# Designing a nanobody against the molybdopterin synthase sulfur carrier subunit

The target is the molybdopterin synthase sulfur carrier subunit: MTTIRVVLPAPLRTMVGLEREVDVTVQGEVTQRAVLDVLEREYPALLGTIRGRADGRRRAFIRFFACEEDLSHEDPDAPLPEAVVAGREPYIVLGAMAGG

The starting nanobody, numbered sequentially along its chain, is: QVQLQESGGGLVQAGGSLRLSCAASGGTFIFDTMGWFRQAPGKEREFVAASIEDVDFRYYADSVRGRFTISRDNAKNTVYLEMNSLKPEDTAVYYCAATRNNSYLHIEPEEYDFWGQGTQVTVSS

Structure prediction before any mutation:
Amino acid sequence: MTTIRVVLPAPLRTMVGLEREVDVTVQGEVTQRAVLDVLEREYPALLGTIRGRADGRRRAFIRFFACEEDLSHEDPDAPLPEAVVAGREPYIVLGAMAGG
Amino acid sequence: QVQLQESGGGLVQAGGSLRLSCAASGGTFIFDTMGWFRQAPGKEREFVAASIEDVDFRYYADSVRGRFTISRDNAKNTVYLEMNSLKPEDTAVYYCAATRNNSYLHIEPEEYDFWGQGTQVTVSS
């Protein structure tokens, strides 16, 4: 069992009543998919906000980061960086916007 | 009323280091997102780094990742850009920028509301 620190943007935190970080416990291999699967299971209000409900794909303008790197286009089944698995760095979900 | 003022630019040899500062004045609030952009002659202004206070997140353009560090001192309303291992291609006018849009990564110049006048950084070989 591995506890992963997940950071959500303010709109999503408001939906689930969280401050800044939430702990997600993953069984087995720690991947982006595994973290997001547990997150959505524990917080069903997030379903459809990060990944599409039908296809499970990252929604447009959602980005994933860890260790100051953009993981949004990485294989979702690849292991997360050691620093994230160790709890030293969070897995971060952000929106990205064009100016407005 | 809000003003951003960059400082710390100059001439440095390749491999050297430089620290830029950007002080905010004319207001009494802290911006959520502050960042740095740069513009080399004949090129468009490009993203360098941003700091998003709400989520304590810092992000860097690939060309500077591992060499540049953005930081903030909220007591002084100042953002810094520590530039190490400088290369001639880092030569540009560096601009500080700020906005209040929370929890979003702003990598386009159009997304920032306030801008400094710029400070020149020149890296010689």
């Amino acid at each position: 069992m591995t506890t992963i620190r997940v950071v959500l943007p303010a709109p999503l935190r408001t939906m689930v009543g969280l401050e800044r970080e939430v702990d997600v416990t993953v069984q087995g291999e720690v991947t982006q998919r595994a973290v997001l699967d547990v997150l959505e299971r524990e917080y069903p209000a997030l379903l459809g906000t990060i990944r599409g409900r039908a296809d499970g794909r990252r929604r447009a303008f959602i980005r994933f980061f860890a260790c100051e790197e953009d993981l949004s286009h990485e294989d979702p089944d690849a292991p997360l960086p050691e620093a994230v698995v160790a709890g030293r760095e969070p897995y971060i979900v952000l929106g990205a916007m064009a100016g407005g | 009323q809000v003003q951003l003022q960059e400082s710390g630019g100059g001439l440095v040899q390749a491999g050297g280091s430089l620290r830029l500062s950007c002080a905010a004045s004319g207001g009494t609030f802290i911006f959520d997102t502050m960042g740095w952009f740069r513009q080399a002659p004949g090129k468009e202004r490009e993203f360098v780094a941003a700091s998003i206070e709400d989520v304590d997140f810092r992000y860097y353009a690939d060309s500077v990742r591992g060499r540049f560090t953005i930081s903030r001192d909220n007591a002084k309303n100042t953002v810094y850009l520590e530039m190490n291992s400088l290369k001639p291609e880092d030569t540009a006018v560096y601009y500080c920028a700020a906005t209040r849009n929370n929890s979003y990564l702003h990598i386009e110049p159009e997304e920032y509301d306030f801008w400094g006048q710029g400070t020149q950084v020149t890296v010689s070989s």

Every structure here, and every gain, loss or tie in binding, is computed rather than measured.

1. The first mutant swaps S to G at position 103, in CDR3, and the predicted verdict is stabilizing for binding. The starting nanobody has no reliable placement on the target, whereas this one docks with a hydrogen bond between the backbones of its G103 and target G95. Shedding the side chain may let the loop bend or approach more closely. This becomes the working design.

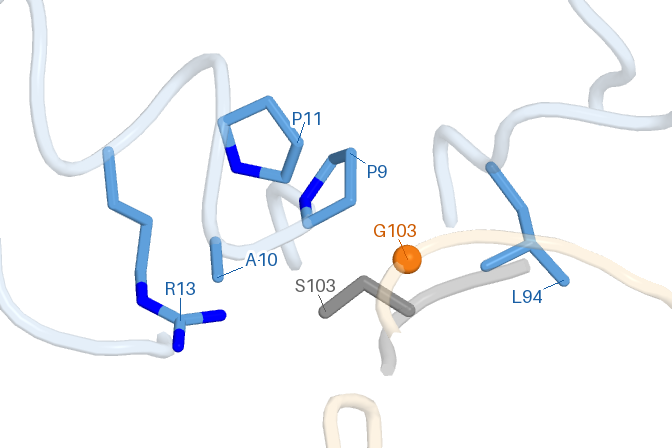
S to G at position 103, with the old side chain in gray, the new residue in orange, and target P9, A10, P11, R13 and L94 in blue. Here and below, any dashes link polar atoms that lie close in one sampled model; some don't hold up in repeat predictions, and the text doesn't count them.

2. Swapping E to N at position 53, in CDR2, has essentially no effect on predicted binding. Neither residue keeps a consistent contact with the target, so the negative charge seems dispensable. The working design keeps E53.

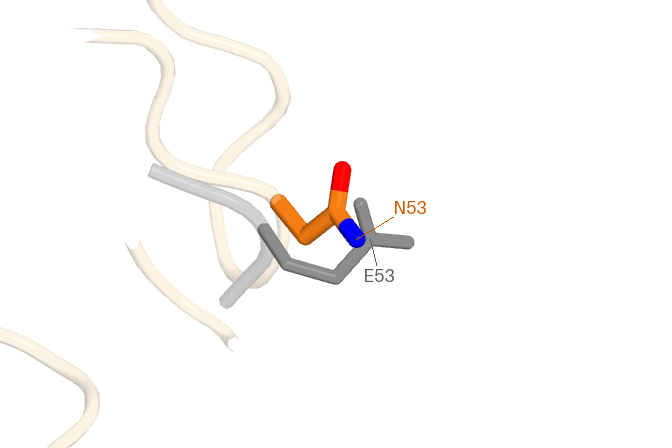
E to N at position 53, with no target residue near enough to draw.

3. With G to S at position 103 and E to D at position 108 in place, the binder is predicted to underperform the working design. Previously G103 bonded to target G95 and E108 rested against target G99; now the docking is uncertain. Serine is the natural suspect, given the first mutant, but the shorter acid may contribute too.

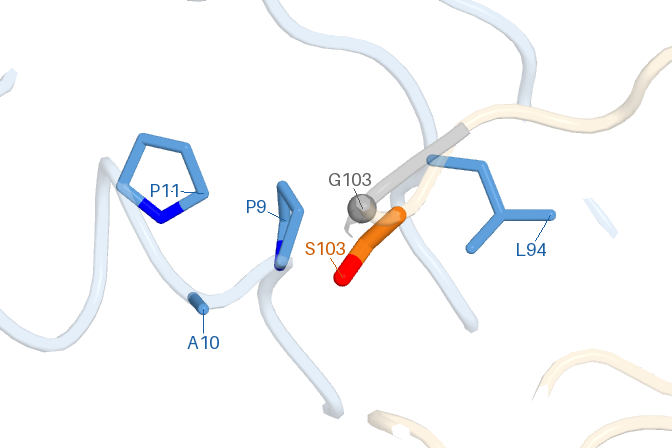
G to S at position 103, beside target P9, A10, P11 and L94.

4. This mutant pairs F to Y at position 57 with Y to S at position 59, and is computed to be strongly destabilizing for binding. Both original rings lie against target F65, with F57 also reaching target E68 and I92. The mutant finds no dependable binding position. Adding a hydroxyl beside a greasy patch or removing a ring from it could each be costly.

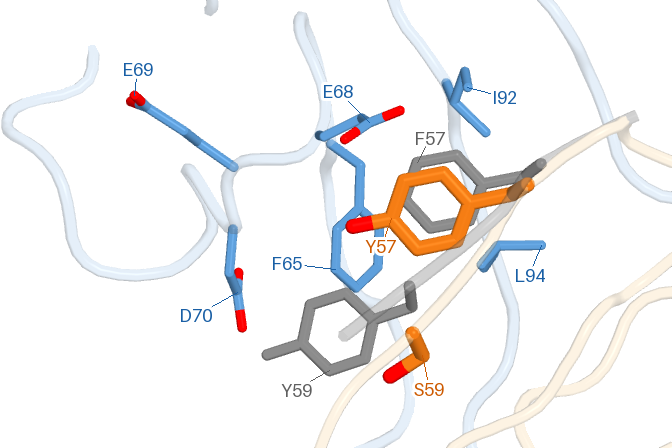
F to Y at position 57 and Y to S at position 59, near target F65, E68, E69, D70, I92 and L94.

5. Swapping L to A at position 105, in CDR3, weakens predicted binding. The leucine sits against target F65 and L94 while its backbone bonds to that of target G95. With alanine, the complex cannot be modelled with confidence. A methyl group probably covers too little of this hydrophobic surface to anchor the loop.

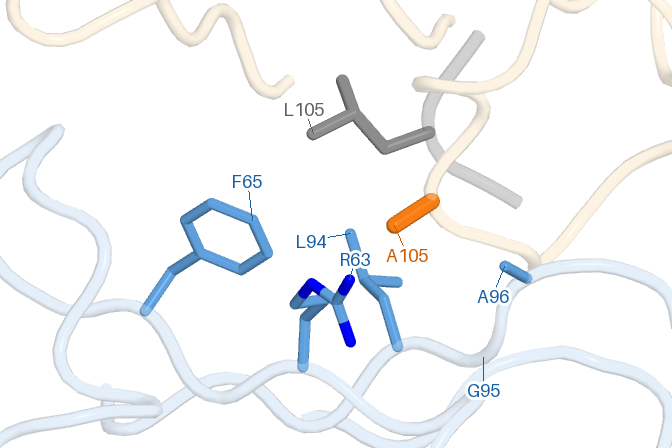
L to A at position 105, facing target R63, F65, L94, G95 and A96.

6. With D to S at position 54 and F to V at position 57, the binder is expected to fall far behind the working design. D54 had formed a salt bridge with target R13 and a hydrogen bond to the backbone of target A10, while F57 covered target F65, E68 and I92. No convincing docking remains. Serine lacks the charge and valine has less reach, but their effects cannot be separated.

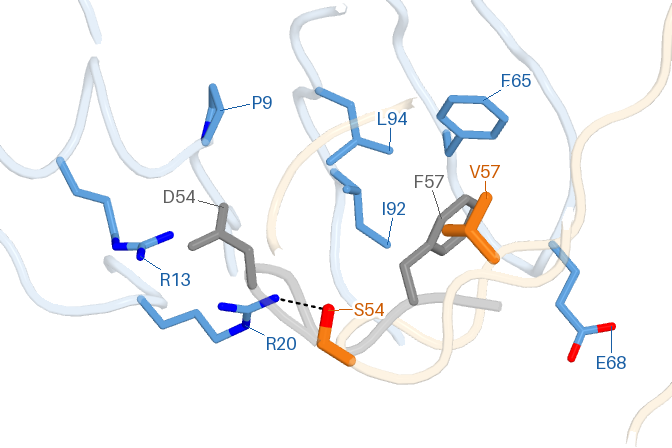
D to S at position 54 and F to V at position 57, among target P9, R13, R20, F65, E68, I92 and L94.

7. The next swap is F to L at position 57, and the predicted verdict is strongly stabilizing for binding. Leucine keeps the contact with target F65 but gives up those with E68 and I92, and the binder's R58 gains a salt bridge to target E68. A trimmer hydrophobic side chain plausibly leaves room for those charges to meet. The working design takes on L57.

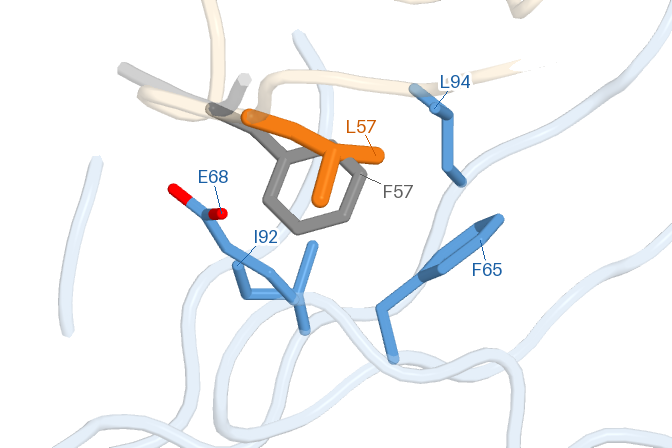
F to L at position 57, beside target F65, E68, I92 and L94.

8. Swapping L to G at position 105 greatly weakens modelled binding. Glycine only grazes target L94 and G95, losing leucine's hold on target F65 and its backbone bond. The binder's Y104 leaves target P11 and picks up A96, and its I52 meets target L94. These adjustments apparently cannot replace the missing hydrophobic side chain.

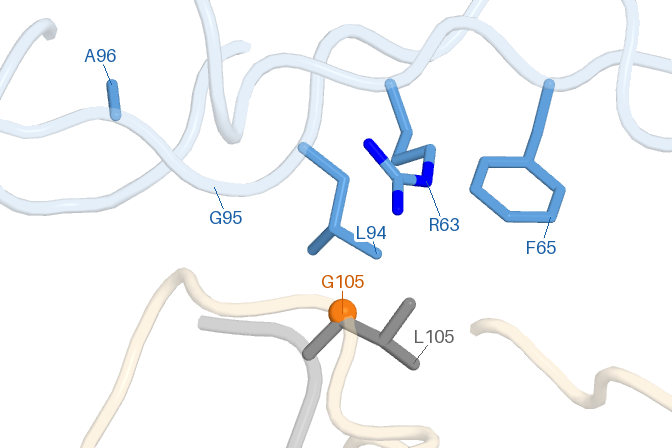
L to G at position 105, facing target R63, F65, L94, G95 and A96.

9. With Y to R at position 104, the binder is predicted to trail the working design. Tyrosine lies against target P11, G95 and M97, whereas arginine rests only on A96. The binder's neighboring L105 also loses its contact with target L94 and its backbone bond to G95. The ring probably suits the nonpolar proline and methionine better, helping to seat the loop.

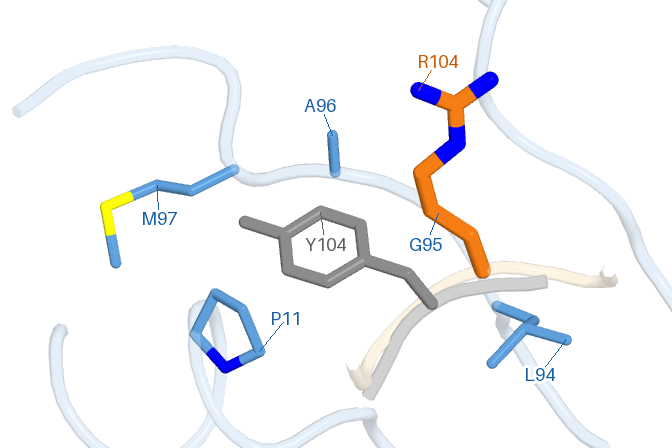
Y to R at position 104, near target P11, L94, G95, A96 and M97.

10. This mutant combines V to Y at position 55 with L to M at position 57, and is computed to be strongly destabilizing for binding. V55 had nestled among target V7, P9, I92 and L94, with L57 against target F65. Now the binder has no trustworthy placement. Tyrosine may be too large for the valine's niche, though methionine could share the blame.

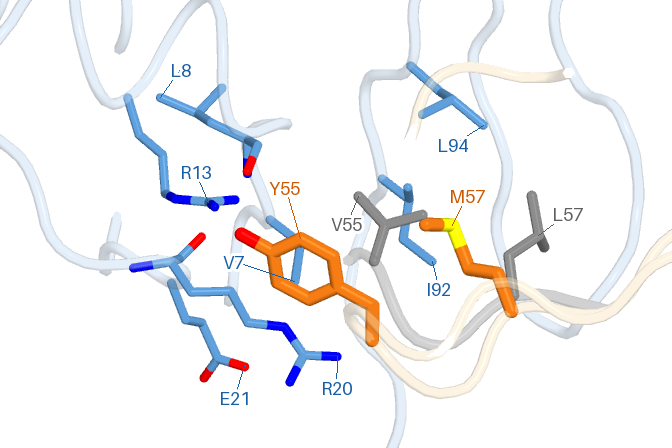
V to Y at position 55 and L to M at position 57, overlaid on the earlier design's pose, with target V7, L8, R13, R20, E21, I92 and L94.

11. Swapping L to Y at position 105 weakens predicted binding. Tyrosine retains the contacts with target F65 and L94 and the backbone bond to G95, and also reaches R63 and A96. The contacts do not explain the decline; touching more of the target need not mean fitting it better.

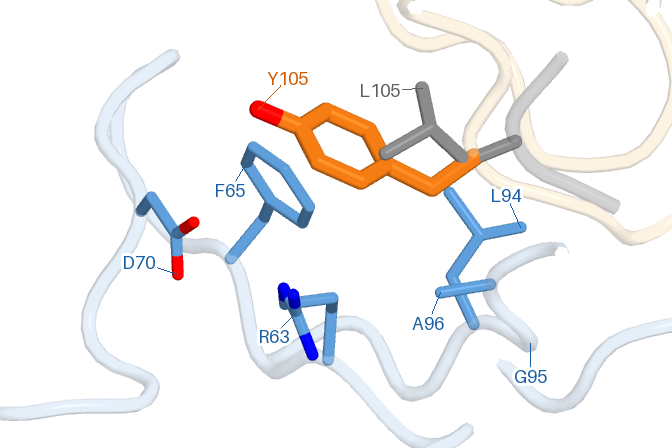
L to Y at position 105, among target R63, F65, D70, L94, G95 and A96.

12. With L to P at position 105, the binder is expected to underperform the working design. Proline makes no lasting contact, and the binder's Y104 slips off target P11 and G95. Proline has no backbone NH to donate and restricts the loop's shape, either of which could disrupt the pairing with target G95.

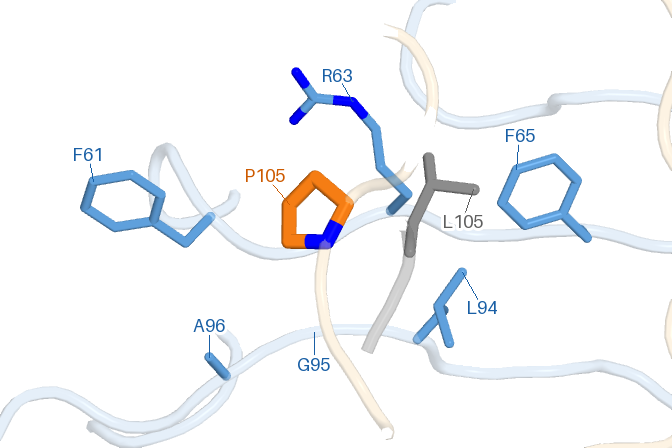
L to P at position 105, near target F61, R63, F65, L94, G95 and A96.

13. Here the swap is L to V at position 105, and the predicted verdict is destabilizing for binding. Valine still meets target F65 and L94, keeps the backbone bond to G95 and adds A96. The contacts offer no clear cause, although a shorter side chain that branches next to the backbone might fit less snugly.

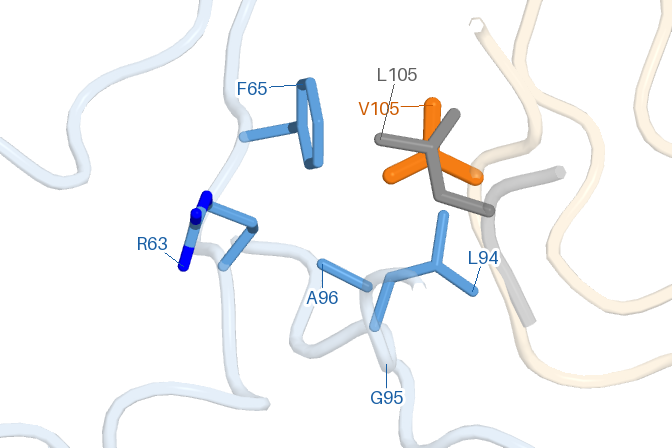
L to V at position 105, facing target R63, F65, L94, G95 and A96.

14. Swapping N to W at position 102 along with G to R at position 103 weakens modelled binding. In the working design, both positions only brush the target, around A10 and P11. Tryptophan now leans on target P11, and arginine lies against target A96, bonding backbone to backbone. However, Y104 loses target P11 and G95, and L105 loses its bond to target G95. The added bulk seems to displace its neighbors, though neither swap is tested alone.

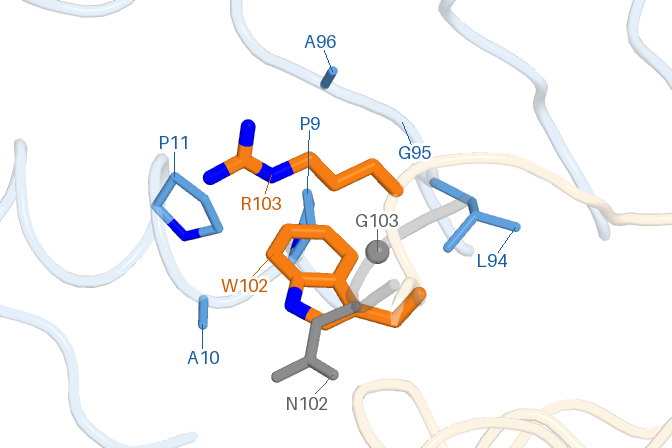
N to W at position 102 and G to R at position 103, with the old binder overlaid on the new pose, near target P9, A10, P11, L94, G95 and A96.

15. With D to G at position 56 and R to N at position 100, the binder is predicted to outbind the working design. Position 56 only skims target R20 before and after, and position 100 has no persistent contact with either side chain. The contacts leave the gain unexplained, and neither swap can claim it alone. Both join the working design.

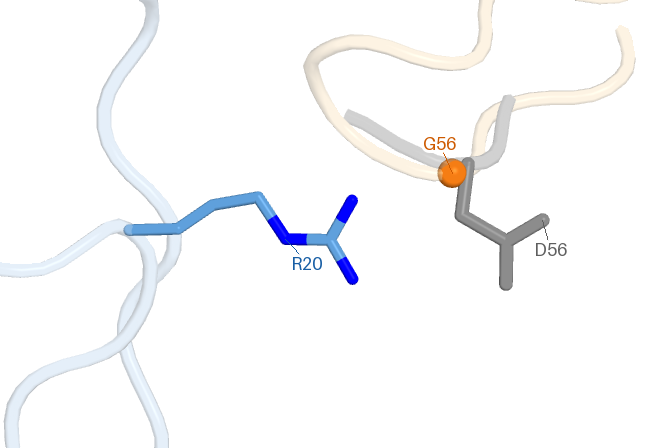
D to G at position 56, beside target R20.

16. This mutant swaps R to P at position 58, and the computed verdict is destabilizing for binding. Proline still touches target E68 but cannot form arginine's salt bridge. The binder's framework R65 also loses its hydrogen bond to the E68 backbone, and L57 loses a contact it had picked up with target I92. New contacts from G103 to target G95 and Y104 to target A96 apparently fail to compensate.

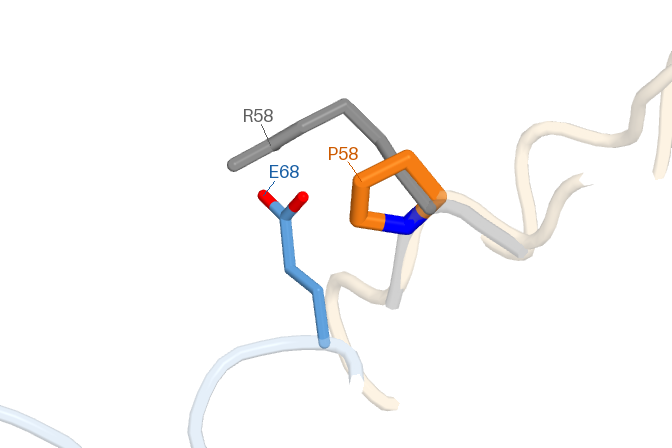
R to P at position 58, beside target E68.

17. Swapping G to N at position 103 weakens predicted binding. Where glycine made only glancing contact, asparagine presses on target P11 and forms backbone bonds with G95 and A96. The binder's I52, Y59 and R65 gain contacts too. Yet Y104 comes off target P11 and G95, and D54 no longer rests against target A10, suggesting that a side chain here unseats more useful interactions.

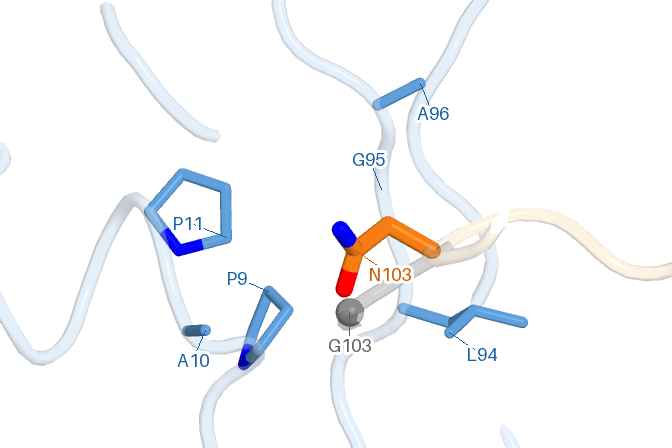
G to N at position 103, near target P9, A10, P11, L94, G95 and A96.

The best design overall is mutant 15, which carries D to G at position 56, F to L at position 57, R to N at position 100 and S to G at position 103. It has a confidently modelled interface and is predicted to bind far better than the starting nanobody.

Its sequence is: QVQLQESGGGLVQAGGSLRLSCAASGGTFIFDTMGWFRQAPGKEREFVAASIEDVGLRYYADSVRGRFTISRDNAKNTVYLEMNSLKPEDTAVYYCAATNNNGYLHIEPEEYDFWGQGTQVTVSS

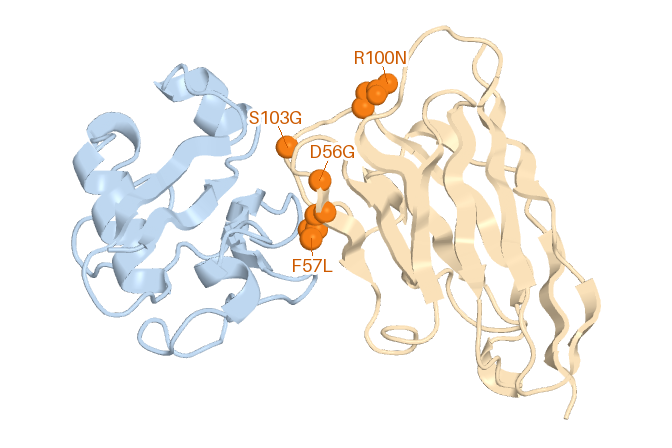
The final complex, with the target in pale blue, the binder in pale orange and the side chains that differ from the start as orange spheres.

What does this target want from a binder? The predictions favor modestly sized hydrophobic side chains against its strands. In CDR2, V55 fits among target V7, P9, I92 and L94, while L57 and Y59 cover target F65, with leucine much preferred to phenylalanine at 57. Complementary charges flank this patch: D54 pairs with target R13, and R58 with target E68. The evidence for positions 54, 55 and 59 is less direct, since they change only in paired swaps.

In CDR3, the predictions favor glycine at 103, a tyrosine ring at 104 against target P11 and M97, and leucine at 105, lying on target L94 and bonding to the G95 backbone. The binder's H106 and E111 add further contact with target M97. The models argue against adding a side chain at 103, putting arginine at 104 or proline at 58, and replacing L105 with anything tried, whether smaller, larger or more rigid. Extra contacts tend not to pay when they pull Y104 or L105 out of place.